An aspartate, exposed on a helix between an arginine and a patch of alanine and leucine, sits at the center of this binding site. The target is a bacterial WXG100 family type VII secretion target, and the binder is a nanobody. Every structure and binding outcome described here is computed rather than measured.

Target sequence: MAKASVDPAELRHFARDLTRFNSDLEALMAGLQSRLKELERTWTDQEQKRFAQEFELTVKTLRRFLDSSAQHATFLAKKARHIEDYLQQR

Starting nanobody: QWQLVESGGGLVQAGGSLRLSCTASGFTLSSYTMGWYRQTAGNEREWVAFILTGGRTYYADSVKGRFTISRDNAKNTVYLQMNSLKPEDTAVYYCATLGGGRKSGISWGQGTPVTVSS

Numbering is sequential along each chain and follows no antibody scheme. In the starting model, that aspartate, target D24, meets binder T33 in CDR1 and L52 and T53 in CDR2. CDR3 runs across target S23 and E26 to D67 on another helix, while framework residues reach target G31, S34 and K37. Each candidate is made from the running best and compared with it.

## Candidate 1

L52W puts a large aromatic ring in place of the CDR2 leucine that rests against target D24. Predicted binding is reduced, and the leucine stays. The variant cannot be placed reliably on the target, so its contacts are unknown, but tryptophan may be too bulky here.

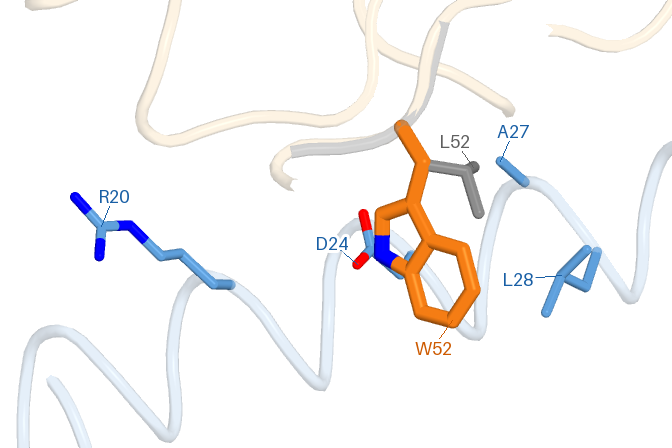
L52W laid onto the earlier design's pose, with the old side chain gray, the new one orange and target R20, D24, A27 and L28 blue. Dashes in these pictures mark polar contacts in a single prediction; only those that persist from model to model count as bonds in the text.

## Candidate 2

S104T adds a methyl group to a CDR3 serine that touches target L66 and hydrogen-bonds to D67 through backbone and side chain. The modelled interaction is about as strong as before, and the edit is dropped. Threonine only grazes target E26, suggesting that the bonds to D67 contribute little.

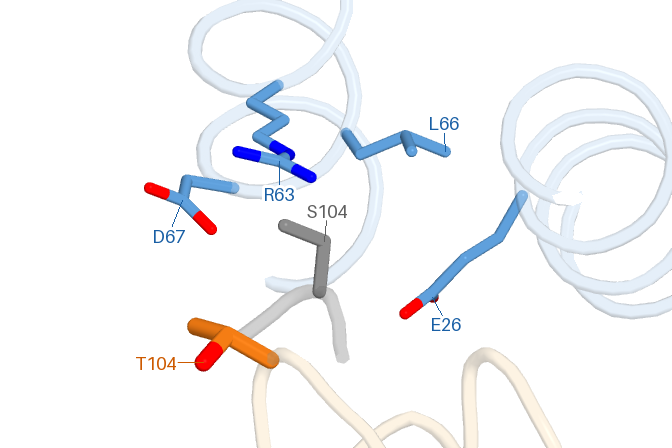
S104T with target E26, R63, L66 and D67.

## Candidate 3

In CDR1, S31D replaces a serine that only brushes target T19, R20 and S23. The edit is predicted to strengthen binding and enters the running best. The aspartate forms a salt bridge with target R20, and this pairing of opposite charges probably explains the gain.

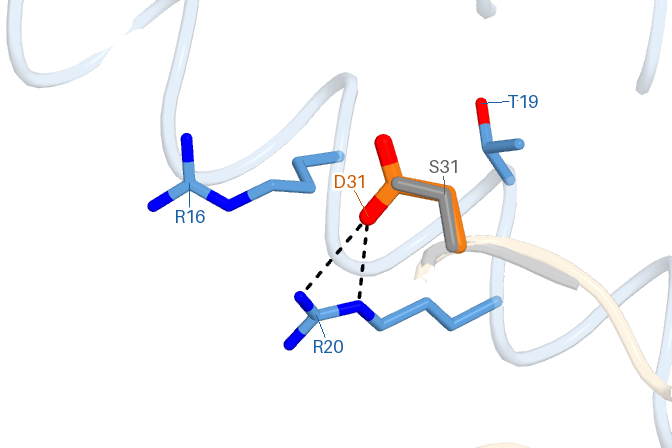
S31D with target R16, T19 and R20.

## Candidate 4

S104G removes the side chain of the CDR3 serine that hydrogen-bonds to target D67. Predicted binding is essentially unchanged, so serine remains. Glycine makes only faint contact with target E26 and R63, again implying that the bonds to D67 are dispensable.

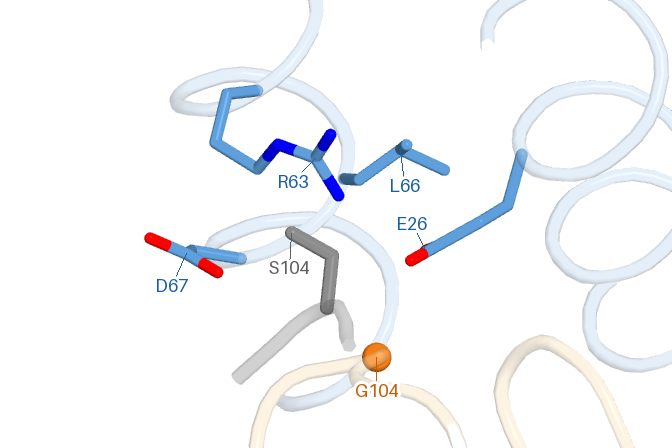
S104G with target E26, R63, L66 and D67.

## Candidate 5

R102S shortens and neutralizes a CDR3 residue lying against target Q71. Expected affinity stays about level, and the edit is not kept. Serine has no persistent contact with the target, so the arginine's contact appears to be worth little.

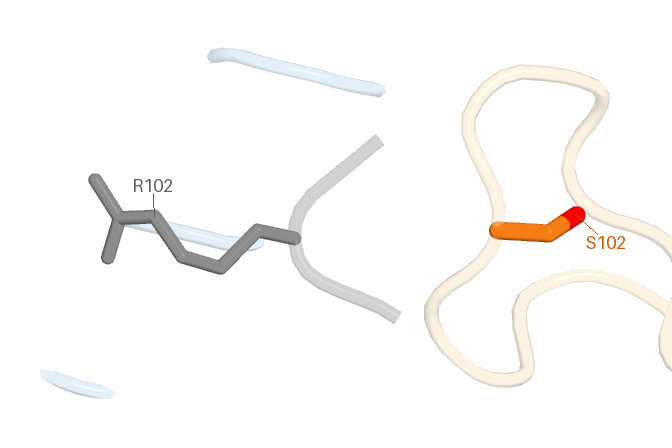
R102S with the old binder laid onto the new pose and no target residue near enough to draw.

## Candidate 6

T33A trims a CDR1 threonine that hydrogen-bonds to target D24, touches A27 and bonds to S23 through its backbone. By the model, this candidate is more likely to bind, and it becomes the running best. Alanine keeps the backbone bond and sits against target S23, giving up the contacts with D24 and A27. A smaller side chain may let the loop settle more comfortably on the helix, outweighing the lost hydrogen bond.

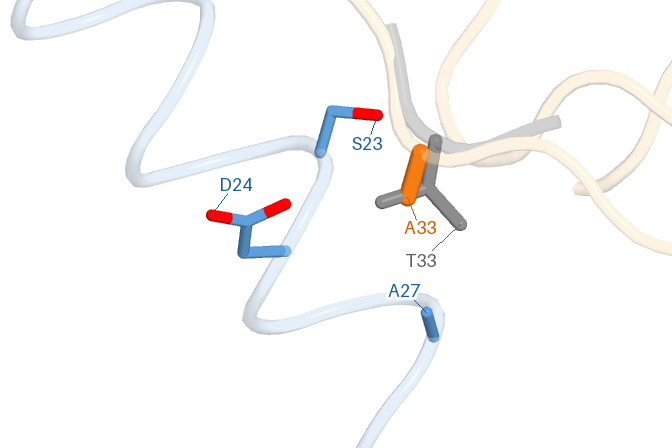
T33A with target S23, D24 and A27.

## Candidate 7

Y58L exchanges the CDR2 tyrosine resting on target L28 for a smaller, aliphatic residue. The modelled interaction gets stronger, and the edit is carried forward. Leucine makes only light contact with L28 in this model, so the contacts do not explain the gain. Removing the bulky ring may ease the fit.

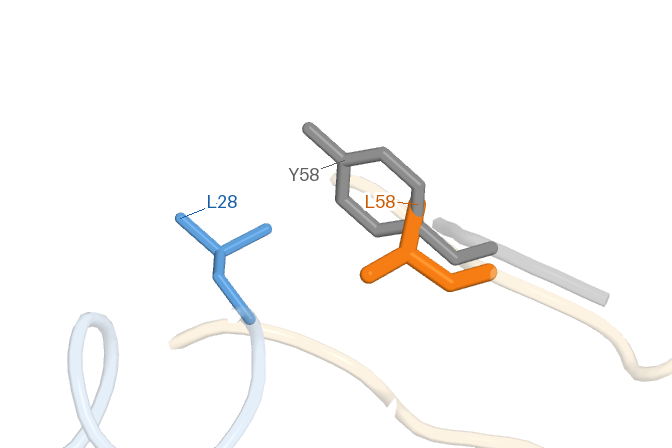
Y58L with target L28.

## Candidate 8

S30Y places an aromatic ring where a CDR1 serine just reaches target R20. Predicted binding hardly moves, and the running best stands. Tyrosine lies against target R16 and R20, and the backbones of binder Y30 and T53 both hydrogen-bond to R20. However, binder D31 loses its salt bridge to that arginine, so the gains and the loss plausibly cancel.

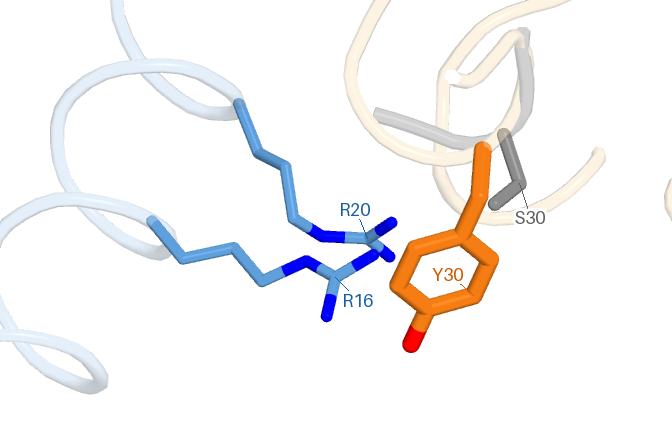
S30Y with target R16 and R20.

## Candidate 9

R102K keeps the positive charge of a CDR3 arginine that now skims target D67, A70 and Q71. The candidate is about as likely to bind, by the model, and is set aside. Lysine finds no lasting partner, consistent with a position at the margin of the interface.

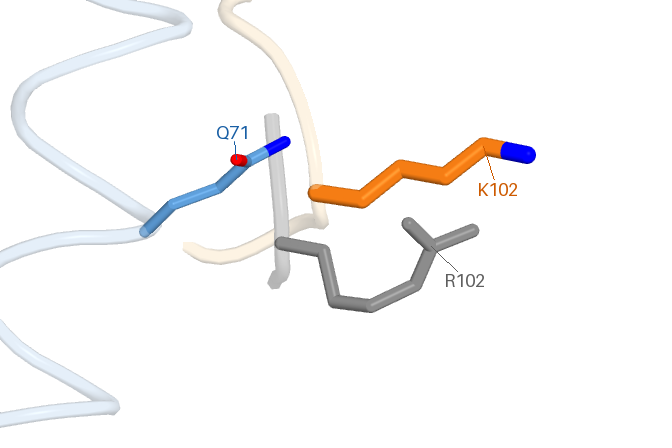
R102K with target Q71.

## Candidate 10

L52E introduces a carboxylate at the CDR2 leucine that lies against target D24 and L28. Predicted binding is sharply reduced, and leucine is retained. Glutamate still touches D24, bringing two negative charges together, and the contact with L28 disappears. Repulsion and lost hydrophobic packing are the likely causes. Together with L52W, this suggests that the position needs a nonpolar side chain of moderate size.

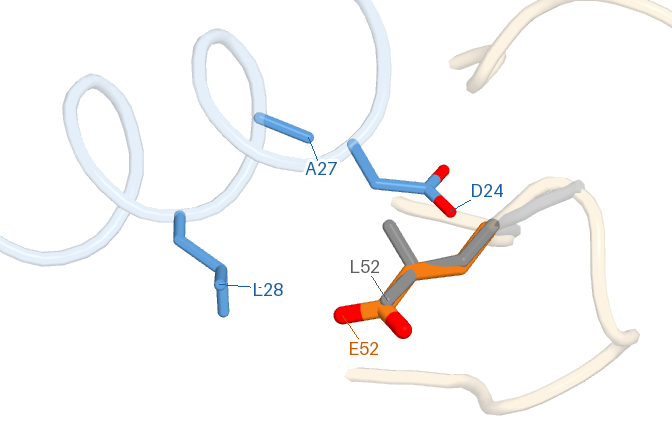
L52E with target D24, A27 and L28.

## Candidate 11

L58Y/L98A restores the CDR2 tyrosine and shortens a CDR3 leucine. Beforehand, binder L58 grazes target L28, while binder L98 rests on target E26 and A27 and makes a backbone hydrogen bond to S23. Expected affinity is about the same, and the pair is not adopted.

Tyrosine regains fuller contact with target L28. Alanine keeps the backbone bond and touches target S23 and E26, while binder F50 loses contact with target A30. Because leucine was earlier preferred to tyrosine at position 58, L98A may be offsetting the cost of the reversion.

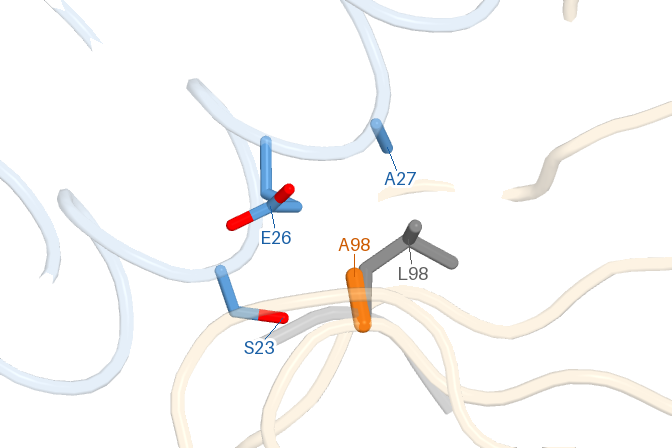
The L98A edit with target S23, E26 and A27.

## Candidate 12

T53E/R102H alters two loops. In CDR2, T53 nestles against target R20 and D24 and hydrogen-bonds to D24 through both backbone and side chain. In CDR3, R102 lightly touches target D67, A70 and Q71. The pair is predicted to weaken binding greatly and is discarded.

The model finds no dependable arrangement for the complex. T53E is the likelier cause, since it replaces a hydrogen-bond donor with a negative charge beside target D24, whereas position 102 tolerates serine and lysine. Neither edit is tested alone, however.

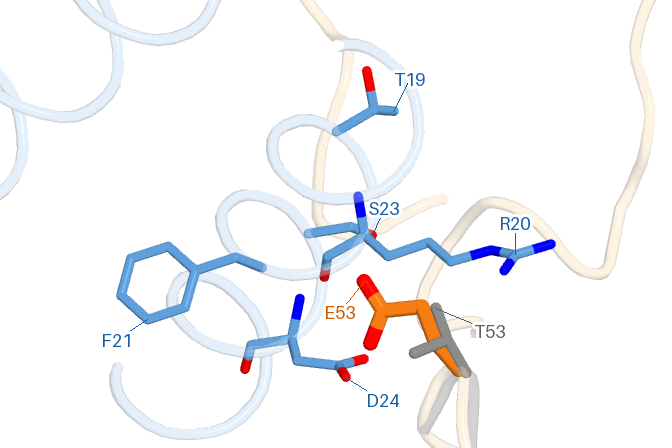
T53E laid onto the earlier design's pose, with target T19, R20, F21, S23 and D24.

## Candidate 13

A33Q gives a long polar side chain to the CDR1 residue whose backbone hydrogen-bonds to target S23. The modelled interaction gets much weaker, so alanine stays. Glutamine preserves that bond and contacts target S23 and A27, but binder W47 in the framework loses its contact with target S34. With alanine preferred to both threonine and glutamine, space here appears tight, and a long side chain may shift the whole nanobody.

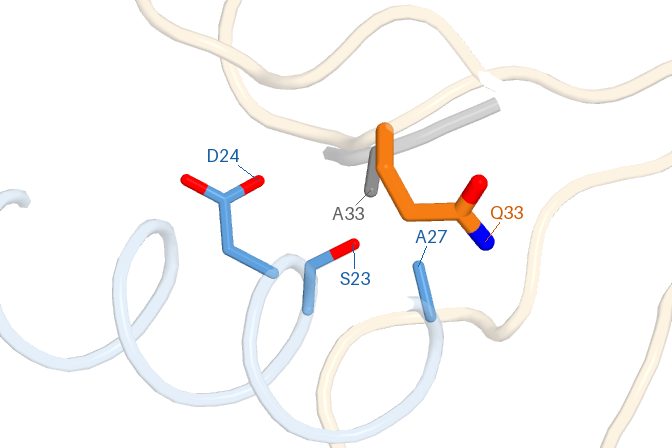
A33Q with target S23, D24 and A27.

## Candidate 14

L98A/K103G reduces two CDR3 side chains. Binder L98 lies on target E26 and A27 with its backbone bonded to S23, and binder K103 only brushes target A70. The pair is expected to enhance affinity, and both edits join the running best.

Alanine retains the backbone bond and fits against target S23 and E26, glycine remains in faint contact with A70, and binder F50 again loses target A30. Less bulk and more flexibility may help the loop lie along the helix. Candidate 11 indirectly supports a benefit from L98A, but this comparison cannot divide the credit between the edits.

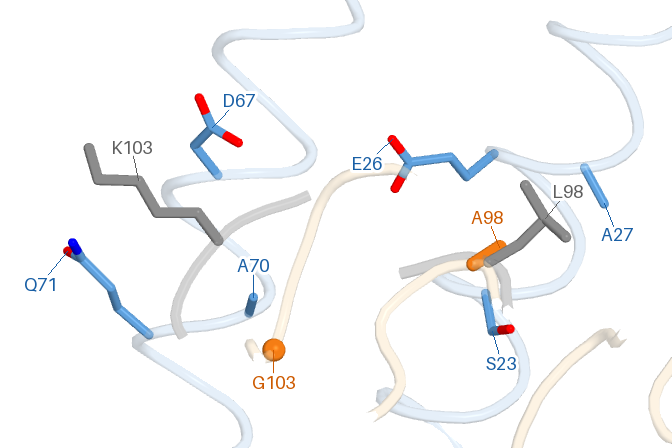
L98A/K103G with target S23, E26, A27, D67, A70 and Q71.

## Candidate 15

S30D adds a negative charge at a CDR1 serine in glancing contact with target R16 and R20. Predicted binding is effectively unchanged, and serine is kept. The new aspartate only grazes R20 and forms no salt bridge. Binder D31 gains packing against target R20, while binder Y32 loses it against target S23. A second acid probably adds little without a direct charge partner.

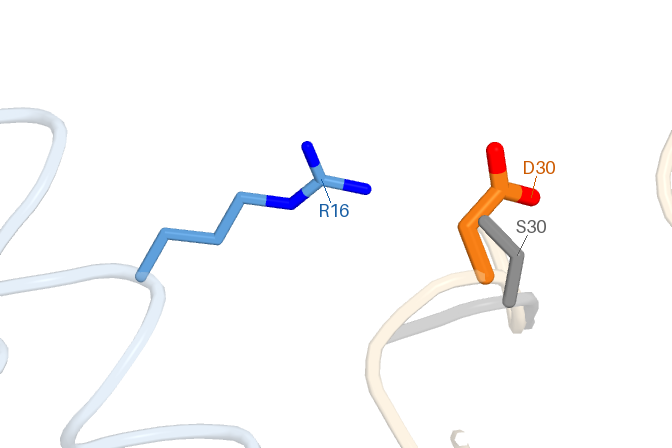
S30D with target R16.

## Candidate 16

L58T puts a smaller, polar residue in place of the CDR2 leucine, which in the running best sits against target L28. The modelled interaction holds about steady, and the edit is not taken up. Threonine scarcely reaches L28, suggesting that the earlier gain here owes more to removing tyrosine than to leucine's own packing.

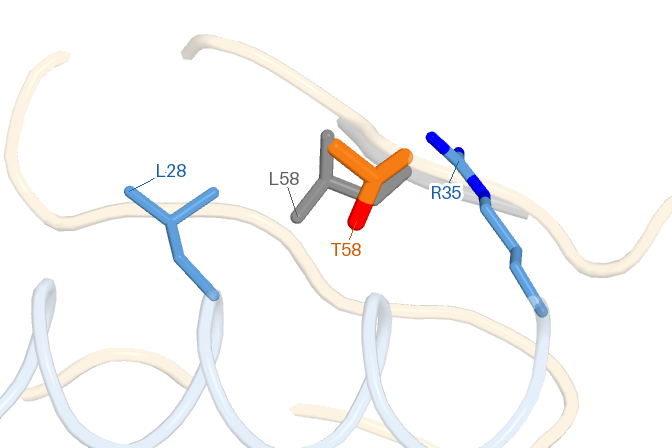
L58T with target L28 and R35.

## The resulting design

The overall best is candidate 14, which carries S31D/T33A/Y58L/L98A/K103G. Its predicted binding is greatly improved over the start, and its interface is modelled with confidence.

Final nanobody: QWQLVESGGGLVQAGGSLRLSCTASGFTLSDYAMGWYRQTAGNEREWVAFILTGGRTLYADSVKGRFTISRDNAKNTVYLQMNSLKPEDTAVYYCATAGGGRGSGISWGQGTPVTVSS

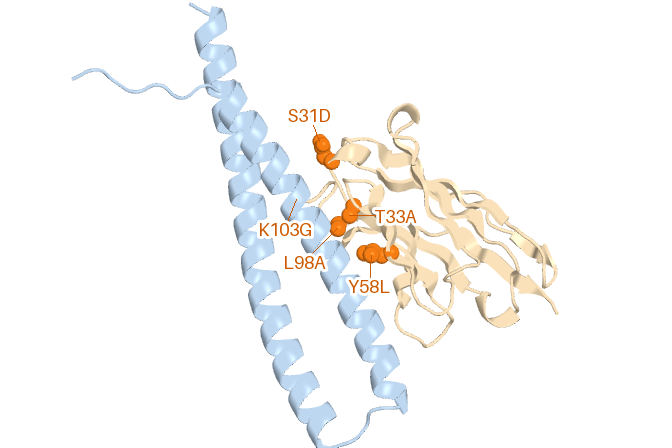
The whole final complex, with the target pale blue, the binder pale orange and side chains that differ from the start as orange spheres.

## What this target wants from a binder

The predictions favor uncharged partners around target D24: a medium-sized hydrophobic residue at binder position 52, which also reaches target L28, and a small hydrogen-bond donor such as threonine at 53. Negative charge is favored at binder position 31, where aspartate bridges both target R16 and R20 in the final model. Alanine suits position 33 and probably 98, both of which hydrogen-bond to target S23 through the backbone. At 58, leucine is preferred to tyrosine, and threonine serves about as well as leucine.

Binder Y32, W47 and F50 add packing along the helix, E44 pairs with target K37, and G105 and I106 meet target E26, although no edit tests these positions. The substitutions tried alone at binder positions 30, 102 and 104 make little difference. The predictions disfavor a large ring or an acid at 52, a long side chain at 33 and, less certainly, an acid at 53. Overall, they favor compact side chains against the helix, with negative charge directed toward the target's arginines and away from D24.